Scientist: The target is a DUF3168 domain-containing protein from Hyphomonas.

Target sequence: MAGEFVDLAEALEKGLGVWLAEHAAVQASFGTNSVRVMAGEDDRTVFPRIQTGEDNFFPASTQGRPARMGTSRIHIWTRESGFTLCKRIGSAVLGALTVTDADGVNNGLAITGYRVTSGFNVLERYMRDPAENVRHGVLDFEMRFEPAA

Starting nanobody sequence: QVQLQESGGGLVQAGGSLRLSCTVSGRTLSDYEMGWFRQAAGKGREFVAAMDWIADYAYHTDSVKGRFTISKDSAKNTMYLQMNSLKPEDTAVYYCAHGNSDYDTTRDRDYDNWGQGTQVTVSS

Predicted complex (target, then binder):
């Protein structure tokens, strides 16, 4: 009732940005570049970067189990002559945001006040931007949230 | 095969607006990249805007950002280019194009099908 999901949108924005910025595979995917994750506002002059903040939420409660589904669009922006860096970062983001419940293992994604009980990719696209040598990755994820015990 | 028909061109004064339409026949607008190009007299064909229908994401060349908006109406199998704040430099024949996305939205050689073109003339 009063505490159910009222702050999920803000919690996800904060938690996702931190999770991606601190994730070892995401850090490694940037190679020698500084890791840049832009939650909310974007700085189009920074390459490479990950941009988050485009989230939507839908009811998903079942009898006795309060839950919410969310979708997040993650943008990857690189400046390069091919797609190698963009796809490398994309692969790292895929791994960081995939949540499997096989054997009860969670990937460790922490959202204050919530458990992420599933996470899976629903769209992966890599595209050229009209700006010279700019590459654009779009990854959409669906995630399921339950209140933390 | 995919066939494209542009419409909506014409003569307009600077600062005015036009909406171009591109009606697609032969298949639906899903799963394909659609784009607008333009060619001024004596010039090469240049990229204007493109829509990735799978990602639902639009790209615009810098000179038209904020003024031109690409959109679609799937029920009518039609793509649009809304052109606002038109300038004389926007005078050109405008072409719509369709192709399979392969990561390059700005090169005309990556588009398989083209319309016949519609003239846009912007007077001072």
């Amino acid at each position: 009732m009063a505490g159910e999901f009222v702050d999920l949108a803000e919690a996800l924005e904060k938690g996702l940005g931190v999770w991606l910025a601190e994730h070892a595979a995401v850090q490694a995917s940037f190679g020698t570049n500084s890791v840049r994750v832009m939650a909310g506002e974007d700085d189009r002059t920074v390459f490479p970067r990950i941009q988050t903040g485009e989230d939507n939420f839908f009811p998903a409660s079942t009898q006795g189990r309060p839950a919410r589904m969310g979708t997040s669009r993650i943008h990857i922006w690189t400046r390069e002559s091919g797609f190698t860096l963009c796809k490398r970062i994309g692969s790292a983001v895929l791994g960081a945001l995939t949540v499997t419940d096989a054997d009860g293992v969670n990937n460790g994604l922490a959202i204050t006040g919530y458990r992420v009980t599933s996470g899976f990719n629903v769209l992966e696209r890599y595209m050229r931007d009209p700006a010279e040598n700019v590459r654009h990755g779009v990854l959409d994820f669906e995630m399921r949230f339950e209140p933390a015990a | 095969q995919v066939q494209l028909q542009e419409s909506g061109g014409g003569l307009v004064q600077a600062g005015g607006s036009l909406r171009l339409s591109c009606t697609v026949s032969g298949r639906t607008l899903s799963d394909y990249e659609m784009g607008w190009f333009r060619q001024a007299a004596g010039k090469g064909r240049e990229f204007v805007a493109a829509m990735d229908w799978i990602a639902d994401y639009a790209y615009h060349t810098d000179s038209v950002k904020g003024r031109f908006t690409i959109s679609k109406d799937s029920a009518k199998n039609t793509m649009y280019l809304q052109m606002n704040s038109l300038k004389p430099e926007d005078t050109a024949v405008y072409y719509c194009a369709h192709g399979n996305s392969d990561y390059d939205t700005t090169r005309d050689r990556d588009y398989d099908n083209w319309g016949q073109g519609t003239q846009v003339t912007v007077s001072s």

Colleague: All structures and outcomes here come from comparing computed predictions; none is measured.

Scientist: Is D56E+Y57K an upgrade over the starting design for binding?

Colleague: No, it's a large predicted downgrade. Binder Tyr57 originally rests against target His75 and His136, while binder Asp56 only grazes target Arg73. The variant cannot be placed reliably on the target. Losing the aromatic ring is a plausible cause, but both replacements arrive together.

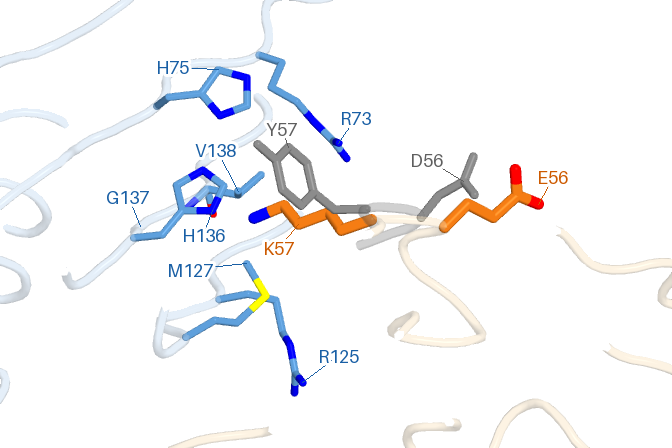
D56E+Y57K overlaid on the earlier pose near target Arg73, His75 and His136, with old side chains gray, new ones orange and target residues blue. These views use one predicted model apiece and draw its polar contacts as dashes; the text follows the consensus of the predictions, so the two can differ.

Scientist: What's your verdict on Y59F: a help, a hindrance, or neither?

Colleague: A major hindrance to predicted binding. Binder Tyr59, in CDR2, lies against target Met127, Asp129 and Pro130 and hydrogen-bonds to His136. Phenylalanine lacks only the hydroxyl, yet no dependable pose emerges, which suggests that this hydrogen bond helps anchor the binder.

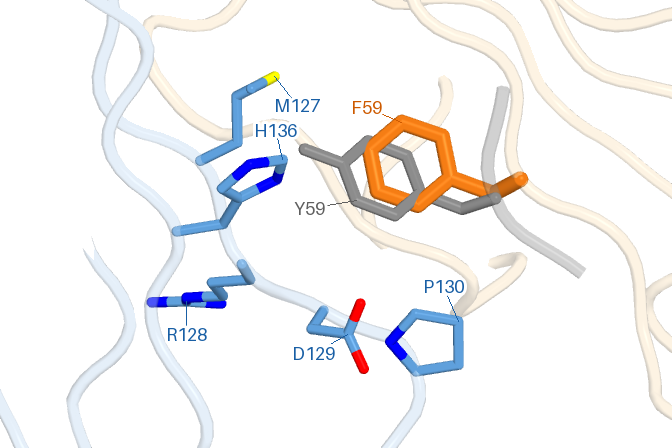
Y59F beside target Met127, Asp129, Pro130 and His136.

Scientist: With I54L+D104T, does the binder become less sticky?

Colleague: Yes, it's predicted to be far less sticky, with no convincing placement. In the baseline, binder Ile54 leans on target Arg125, and binder Asp104 forms a salt bridge with target Arg128. Neutral threonine cannot keep that charge pairing, though leucine's different shape may also contribute.

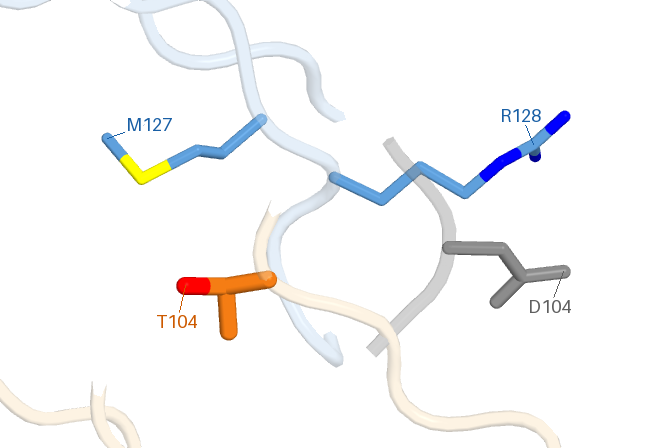
D104T overlaid on the earlier pose near target Met127 and Arg128.

Scientist: Could D56E+T105I cost the binder some of its grip?

Colleague: No, the modelled grip tightens, and this becomes the baseline. Binder position 56 still only brushes target Arg73. In CDR3, Thr105 hardly reaches target Arg128, whereas the new isoleucine settles against target Met127, which loses its packing with binder Asp52 and Ala55. A hydrophobic partner for methionine could explain the gain, although neither replacement appears alone.

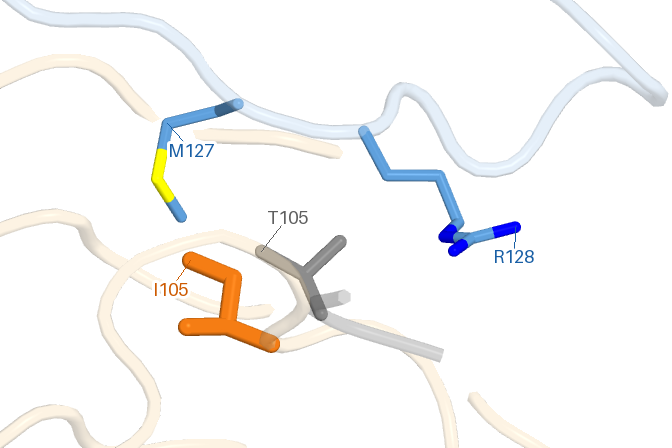
T105I beside target Met127 and Arg128.

Scientist: Is Y59R+Y103F an upgrade over that baseline?

Colleague: No, the prediction is a steep downgrade, without a trustworthy pose. Binder Tyr103 sits against target Phe83 and shares a backbone hydrogen bond with Arg128; phenylalanine could in principle do both. I therefore suspect the removal of binder Tyr59, whose ring and hydrogen bond both engage target His136.

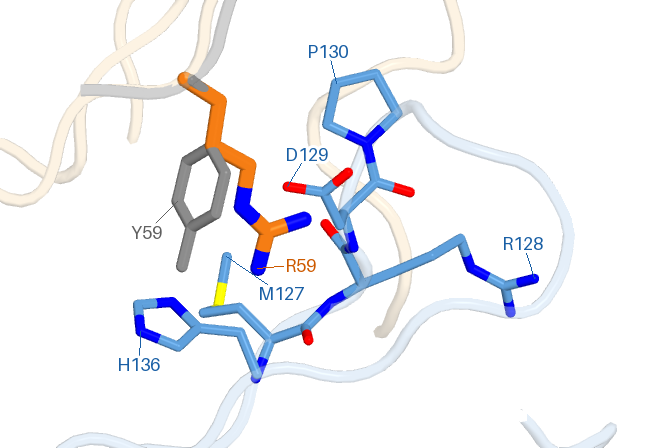
Y59R overlaid on the earlier pose near target Met127, Pro130 and His136.

Scientist: Is Y103E a help, a hindrance, or neither?

Colleague: A help to predicted binding, so it's carried forward. The contacts don't explain why: binder Glu103 only skims target Tyr126 and Met127, without the tyrosine's packing on target Phe83 or its backbone bond to Arg128.

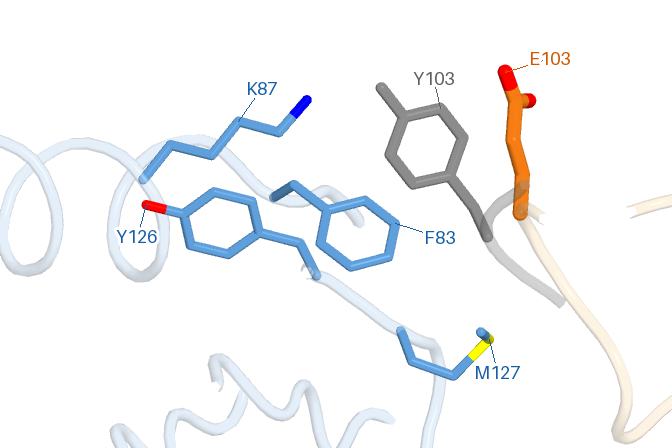
Y103E among target Phe83, Lys87, Tyr126 and Met127.

Scientist: Does I54L+T106V make the binder less sticky?

Colleague: No, it's expected to be about equally sticky, so the baseline stays. Binder position 54 trades target Arg125 for Leu123, and binder Val106 meets target Pro130 as threonine does. Elsewhere, binder Glu103 gains packing with target Phe83, while binder Asp102 loses a backbone hydrogen bond with target Arg125. These exchanges may cancel out.

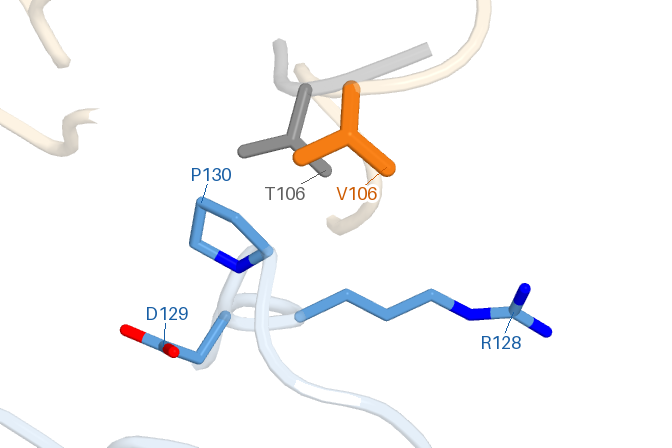
T106V near target Arg128, Asp129 and Pro130.

Scientist: Could T106V alone cost some grip?

Colleague: No, the computed grip stays much as before, and the variant isn't kept. Valine swaps threonine's hydroxyl for a methyl group and touches target Arg128 and Asp129 as well as Pro130. Extra contacts need not make a better design.

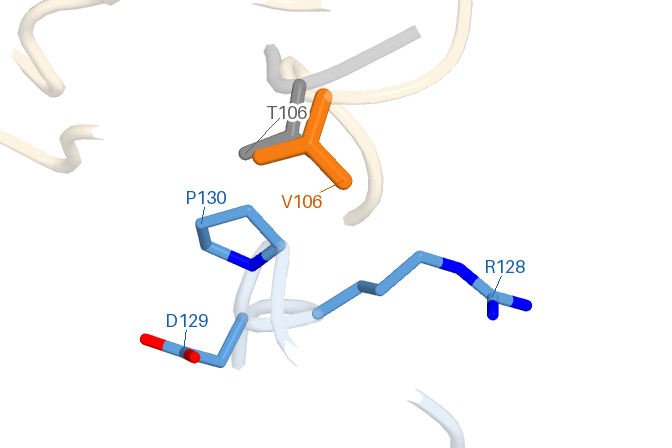
T106V with target Arg128, Asp129 and Pro130.

Scientist: Is T106V+R107S an upgrade?

Colleague: Yes, it's a predicted upgrade, and both replacements join the baseline. Binder Arg107 presses against target Arg128, bringing positive charges together, while the small, neutral serine scarcely touches it. Binder Val106 stays on target Pro130. Again, binder Glu103 gains target Phe83 and binder Asp102 loses its bond with target Arg125. Since T106V alone makes little difference, R107S probably supplies the benefit by relieving repulsion.

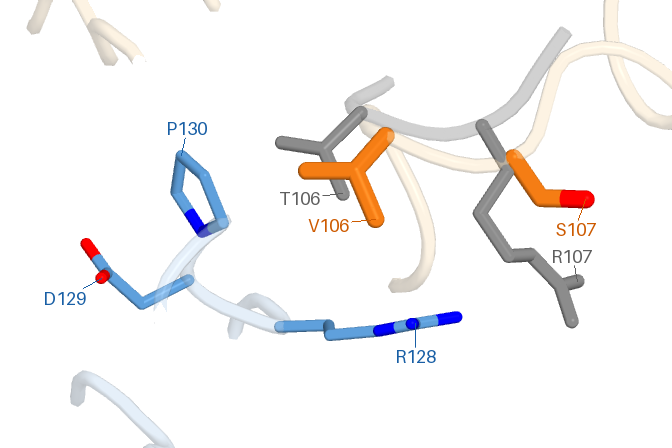
T106V+R107S beside target Arg128, Asp129 and Pro130.

Scientist: What's the verdict on E56D+E103R?

Colleague: A severe hindrance in the predictions. In the current baseline, binder Glu103 lies against target Phe83, forms a salt bridge with Lys87 and bonds backbone to backbone with Arg128. Arginine keeps only glancing contact with target Phe83 and Arg128, and its charge presumably suits this basic patch poorly. Binder position 56 remains marginal, so the charge reversal is the likelier cause.

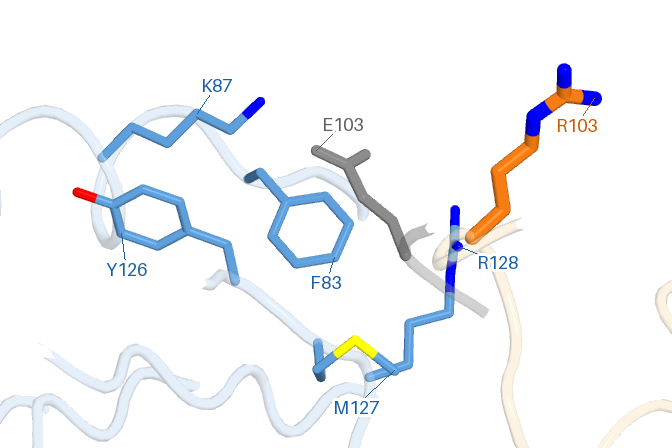
E103R among target Phe83, Lys87 and Arg128.

Scientist: With Y59W+D104S, does the binder become less sticky?

Colleague: Yes, far less sticky, as modelled. Binder Trp59 retains target Met127 and Pro130 but hydrogen-bonds to Asp129 instead of His136. Binder Ser104 loses the salt bridge to target Arg128 and finds no lasting partner.

The pose also moves, separating binder Phe47 from target Pro130, and binder Glu103 from target Phe83 and Lys87. New contacts, including a salt bridge from binder Asp31 to target Arg125, apparently don't compensate. Either replacement could drive the shift.

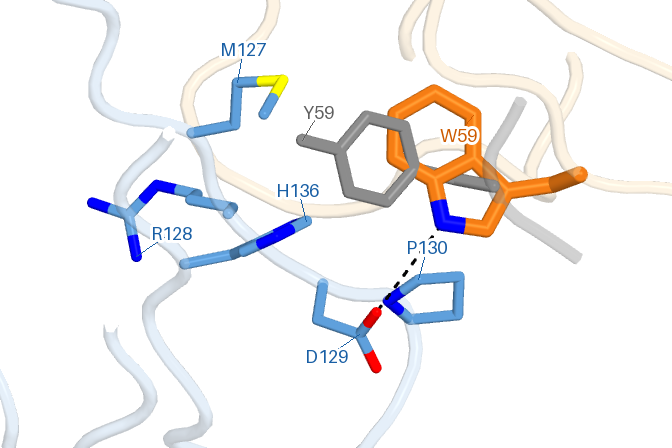
Y59W beside target Met127, Asp129, Pro130 and His136.

Scientist: Could I54S+Y59F cost the binder some grip?

Colleague: Yes, the predicted grip loosens sharply, leaving the placement uncertain. Serine lacks the hydrophobic bulk that binder Ile54 sets against target Arg125, and phenylalanine lacks the hydroxyl for target His136. Y59F alone is very damaging in the starting design, so this says little about serine.

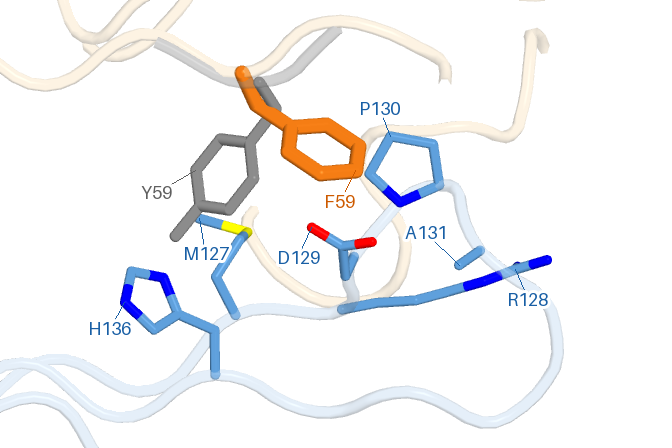
Y59F overlaid on the earlier pose near target Met127, Pro130 and His136.

Scientist: Is Y57T+Y59W an upgrade over the baseline?

Colleague: No, it's a large computed downgrade, with no reliable pose to inspect. In the baseline, binder Tyr57 nestles against target His75, Trp77 and His136. Threonine is probably too small to cover those rings, while tryptophan cannot reproduce the hydrogen-bond geometry of binder Tyr59. Their shares of the loss can't be separated.

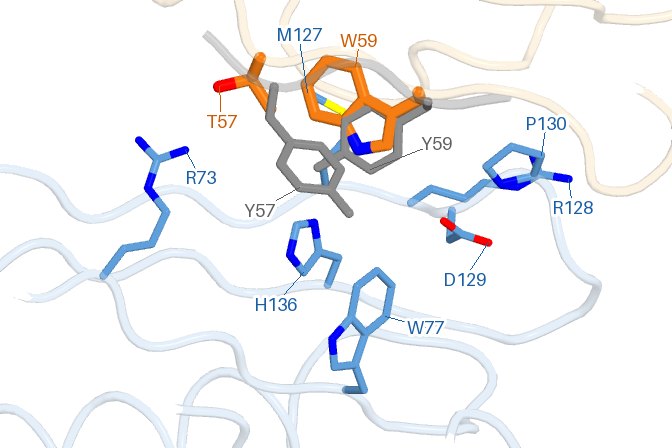
Y57T+Y59W overlaid on the earlier pose near target Trp77, Met127 and His136.

Scientist: Does E103D+V106D help, hinder, or do neither?

Colleague: It greatly hinders predicted binding. Binder Asp103 keeps the negative charge but loses target Phe83, Lys87 and the backbone bond to Arg128, perhaps because it is a carbon shorter. Binder Asp106 still touches target Pro130, putting a charge against a nonpolar ring. Both could hurt, despite a new salt bridge from binder Asp102 to target Arg125.

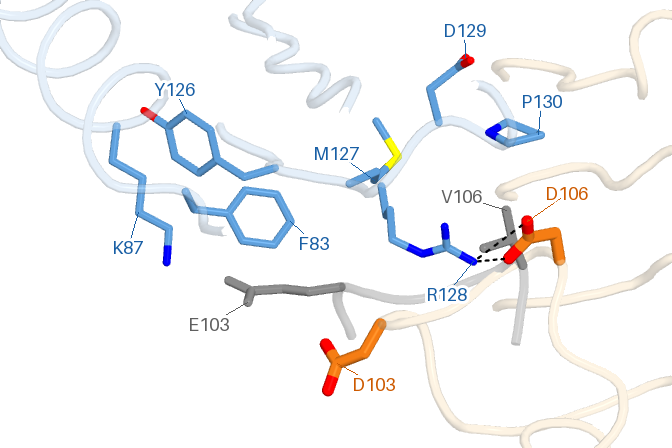
E103D+V106D with target Phe83, Lys87, Arg128 and Pro130.

Scientist: Is the I54A+E103S variant less sticky?

Colleague: Yes, it's expected to be much less sticky. Binder Ser103 preserves the packing on target Phe83 and the backbone bond to Arg128, but not the Lys87 salt bridge. Binder Ala54 only brushes target Leu123 and Arg125. Packing also disappears between binder Tyr59 and target His136, and between binder Ile105 and target Met127. Lost charge and thinner packing may both matter.

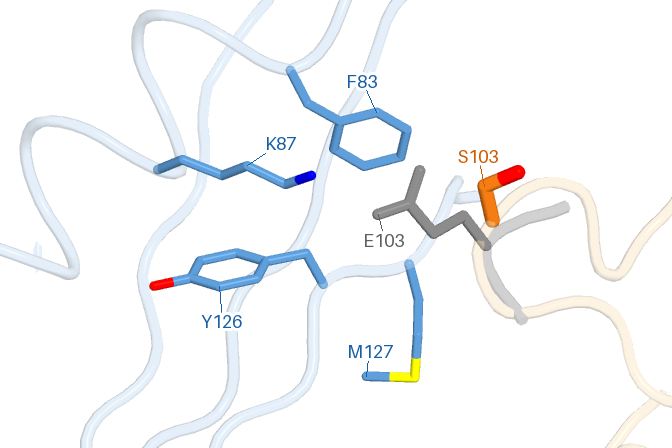
E103S among target Phe83, Lys87, Tyr126 and Met127.

Scientist: Could D102E+S107I cost some grip?

Colleague: Yes, the modelled grip loosens. Both original residues make only faint contact, whereas binder Glu102 forms a salt bridge with target Arg125 and binder Ile107 rests on target Arg128. Those additions look favorable, so the contacts leave the decline unexplained.

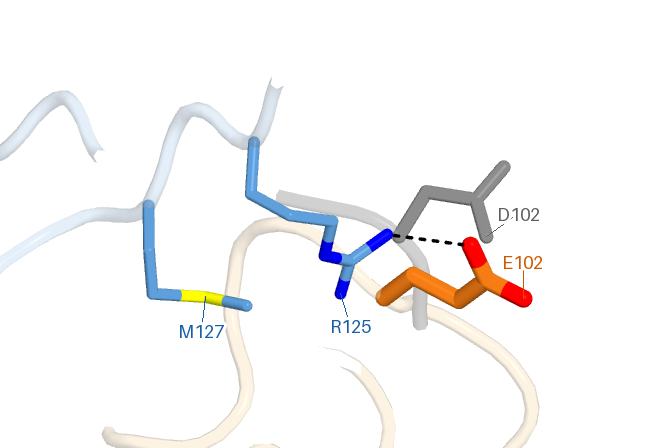
D102E beside target Arg125 and Met127.

Scientist: Is D104Q an upgrade?

Colleague: No, it's a big downgrade in predicted binding. Neutral glutamine gives up the salt bridge to target Arg128 and lies against Met127, which binder Ile105 no longer packs against. Binder Glu103 switches its salt bridge from target Lys87 to Arg128 and loses its backbone bond. This single replacement suggests that binder Asp104 also keeps its neighbors on their own partners.

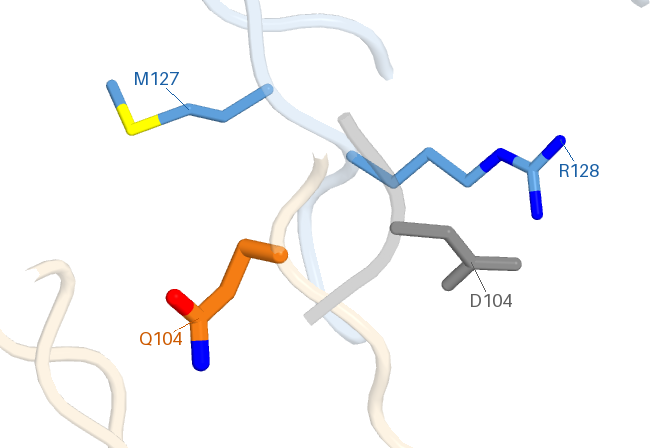
D104Q beside target Met127 and Arg128.

Scientist: Which design is best overall?

Colleague: The one carrying D56E+Y103E+T105I+T106V+R107S. It's predicted to bind far better than the start, with a confidently modelled interface.

Its sequence: QVQLQESGGGLVQAGGSLRLSCTVSGRTLSDYEMGWFRQAAGKGREFVAAMDWIAEYAYHTDSVKGRFTISKDSAKNTMYLQMNSLKPEDTAVYYCAHGNSDEDIVSDRDYDNWGQGTQVTVSS

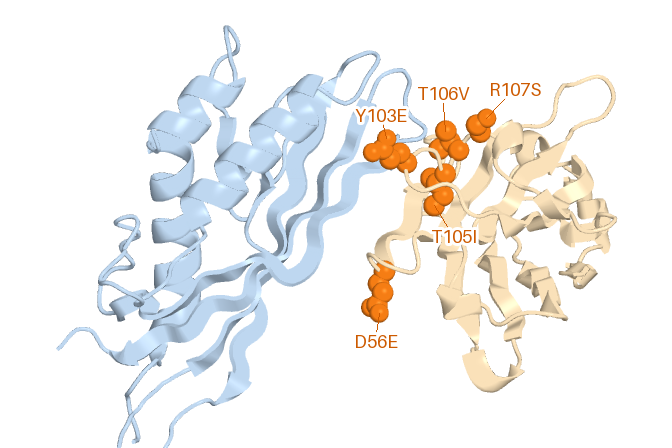
The whole final complex, target pale blue and binder pale orange, with side chains that differ from the start as orange spheres.

Scientist: So what does this target want from a binder?

Colleague: The predictions favor aromatic packing from CDR2 and well-placed acids in CDR3. Binder position 59 wants tyrosine, including its hydroxyl for target His136. Binder Tyr57 covers target His75, Trp77 and His136, although it is only ever replaced alongside another residue. Binder Asp52 and Ile54 meet target Arg125 with charge and bulk, and leucine appears tolerated at 54.

In CDR3, they favor Glu103 reaching target Lys87 and Phe83, Asp104 pairing with target Arg128, and hydrophobic Ile105 on target Met127. Valine or threonine at binder position 106 suits target Pro130, and small, neutral serine suits binder position 107.

They argue against replacing binder Tyr59, neutralizing binder Asp104, or putting positive charge beside target Lys87 and Arg128. Less directly, paired replacements warn against shortening binder Glu103 or Ile54, or charging position 106. A new salt bridge elsewhere doesn't appear to make up for losing these central contacts.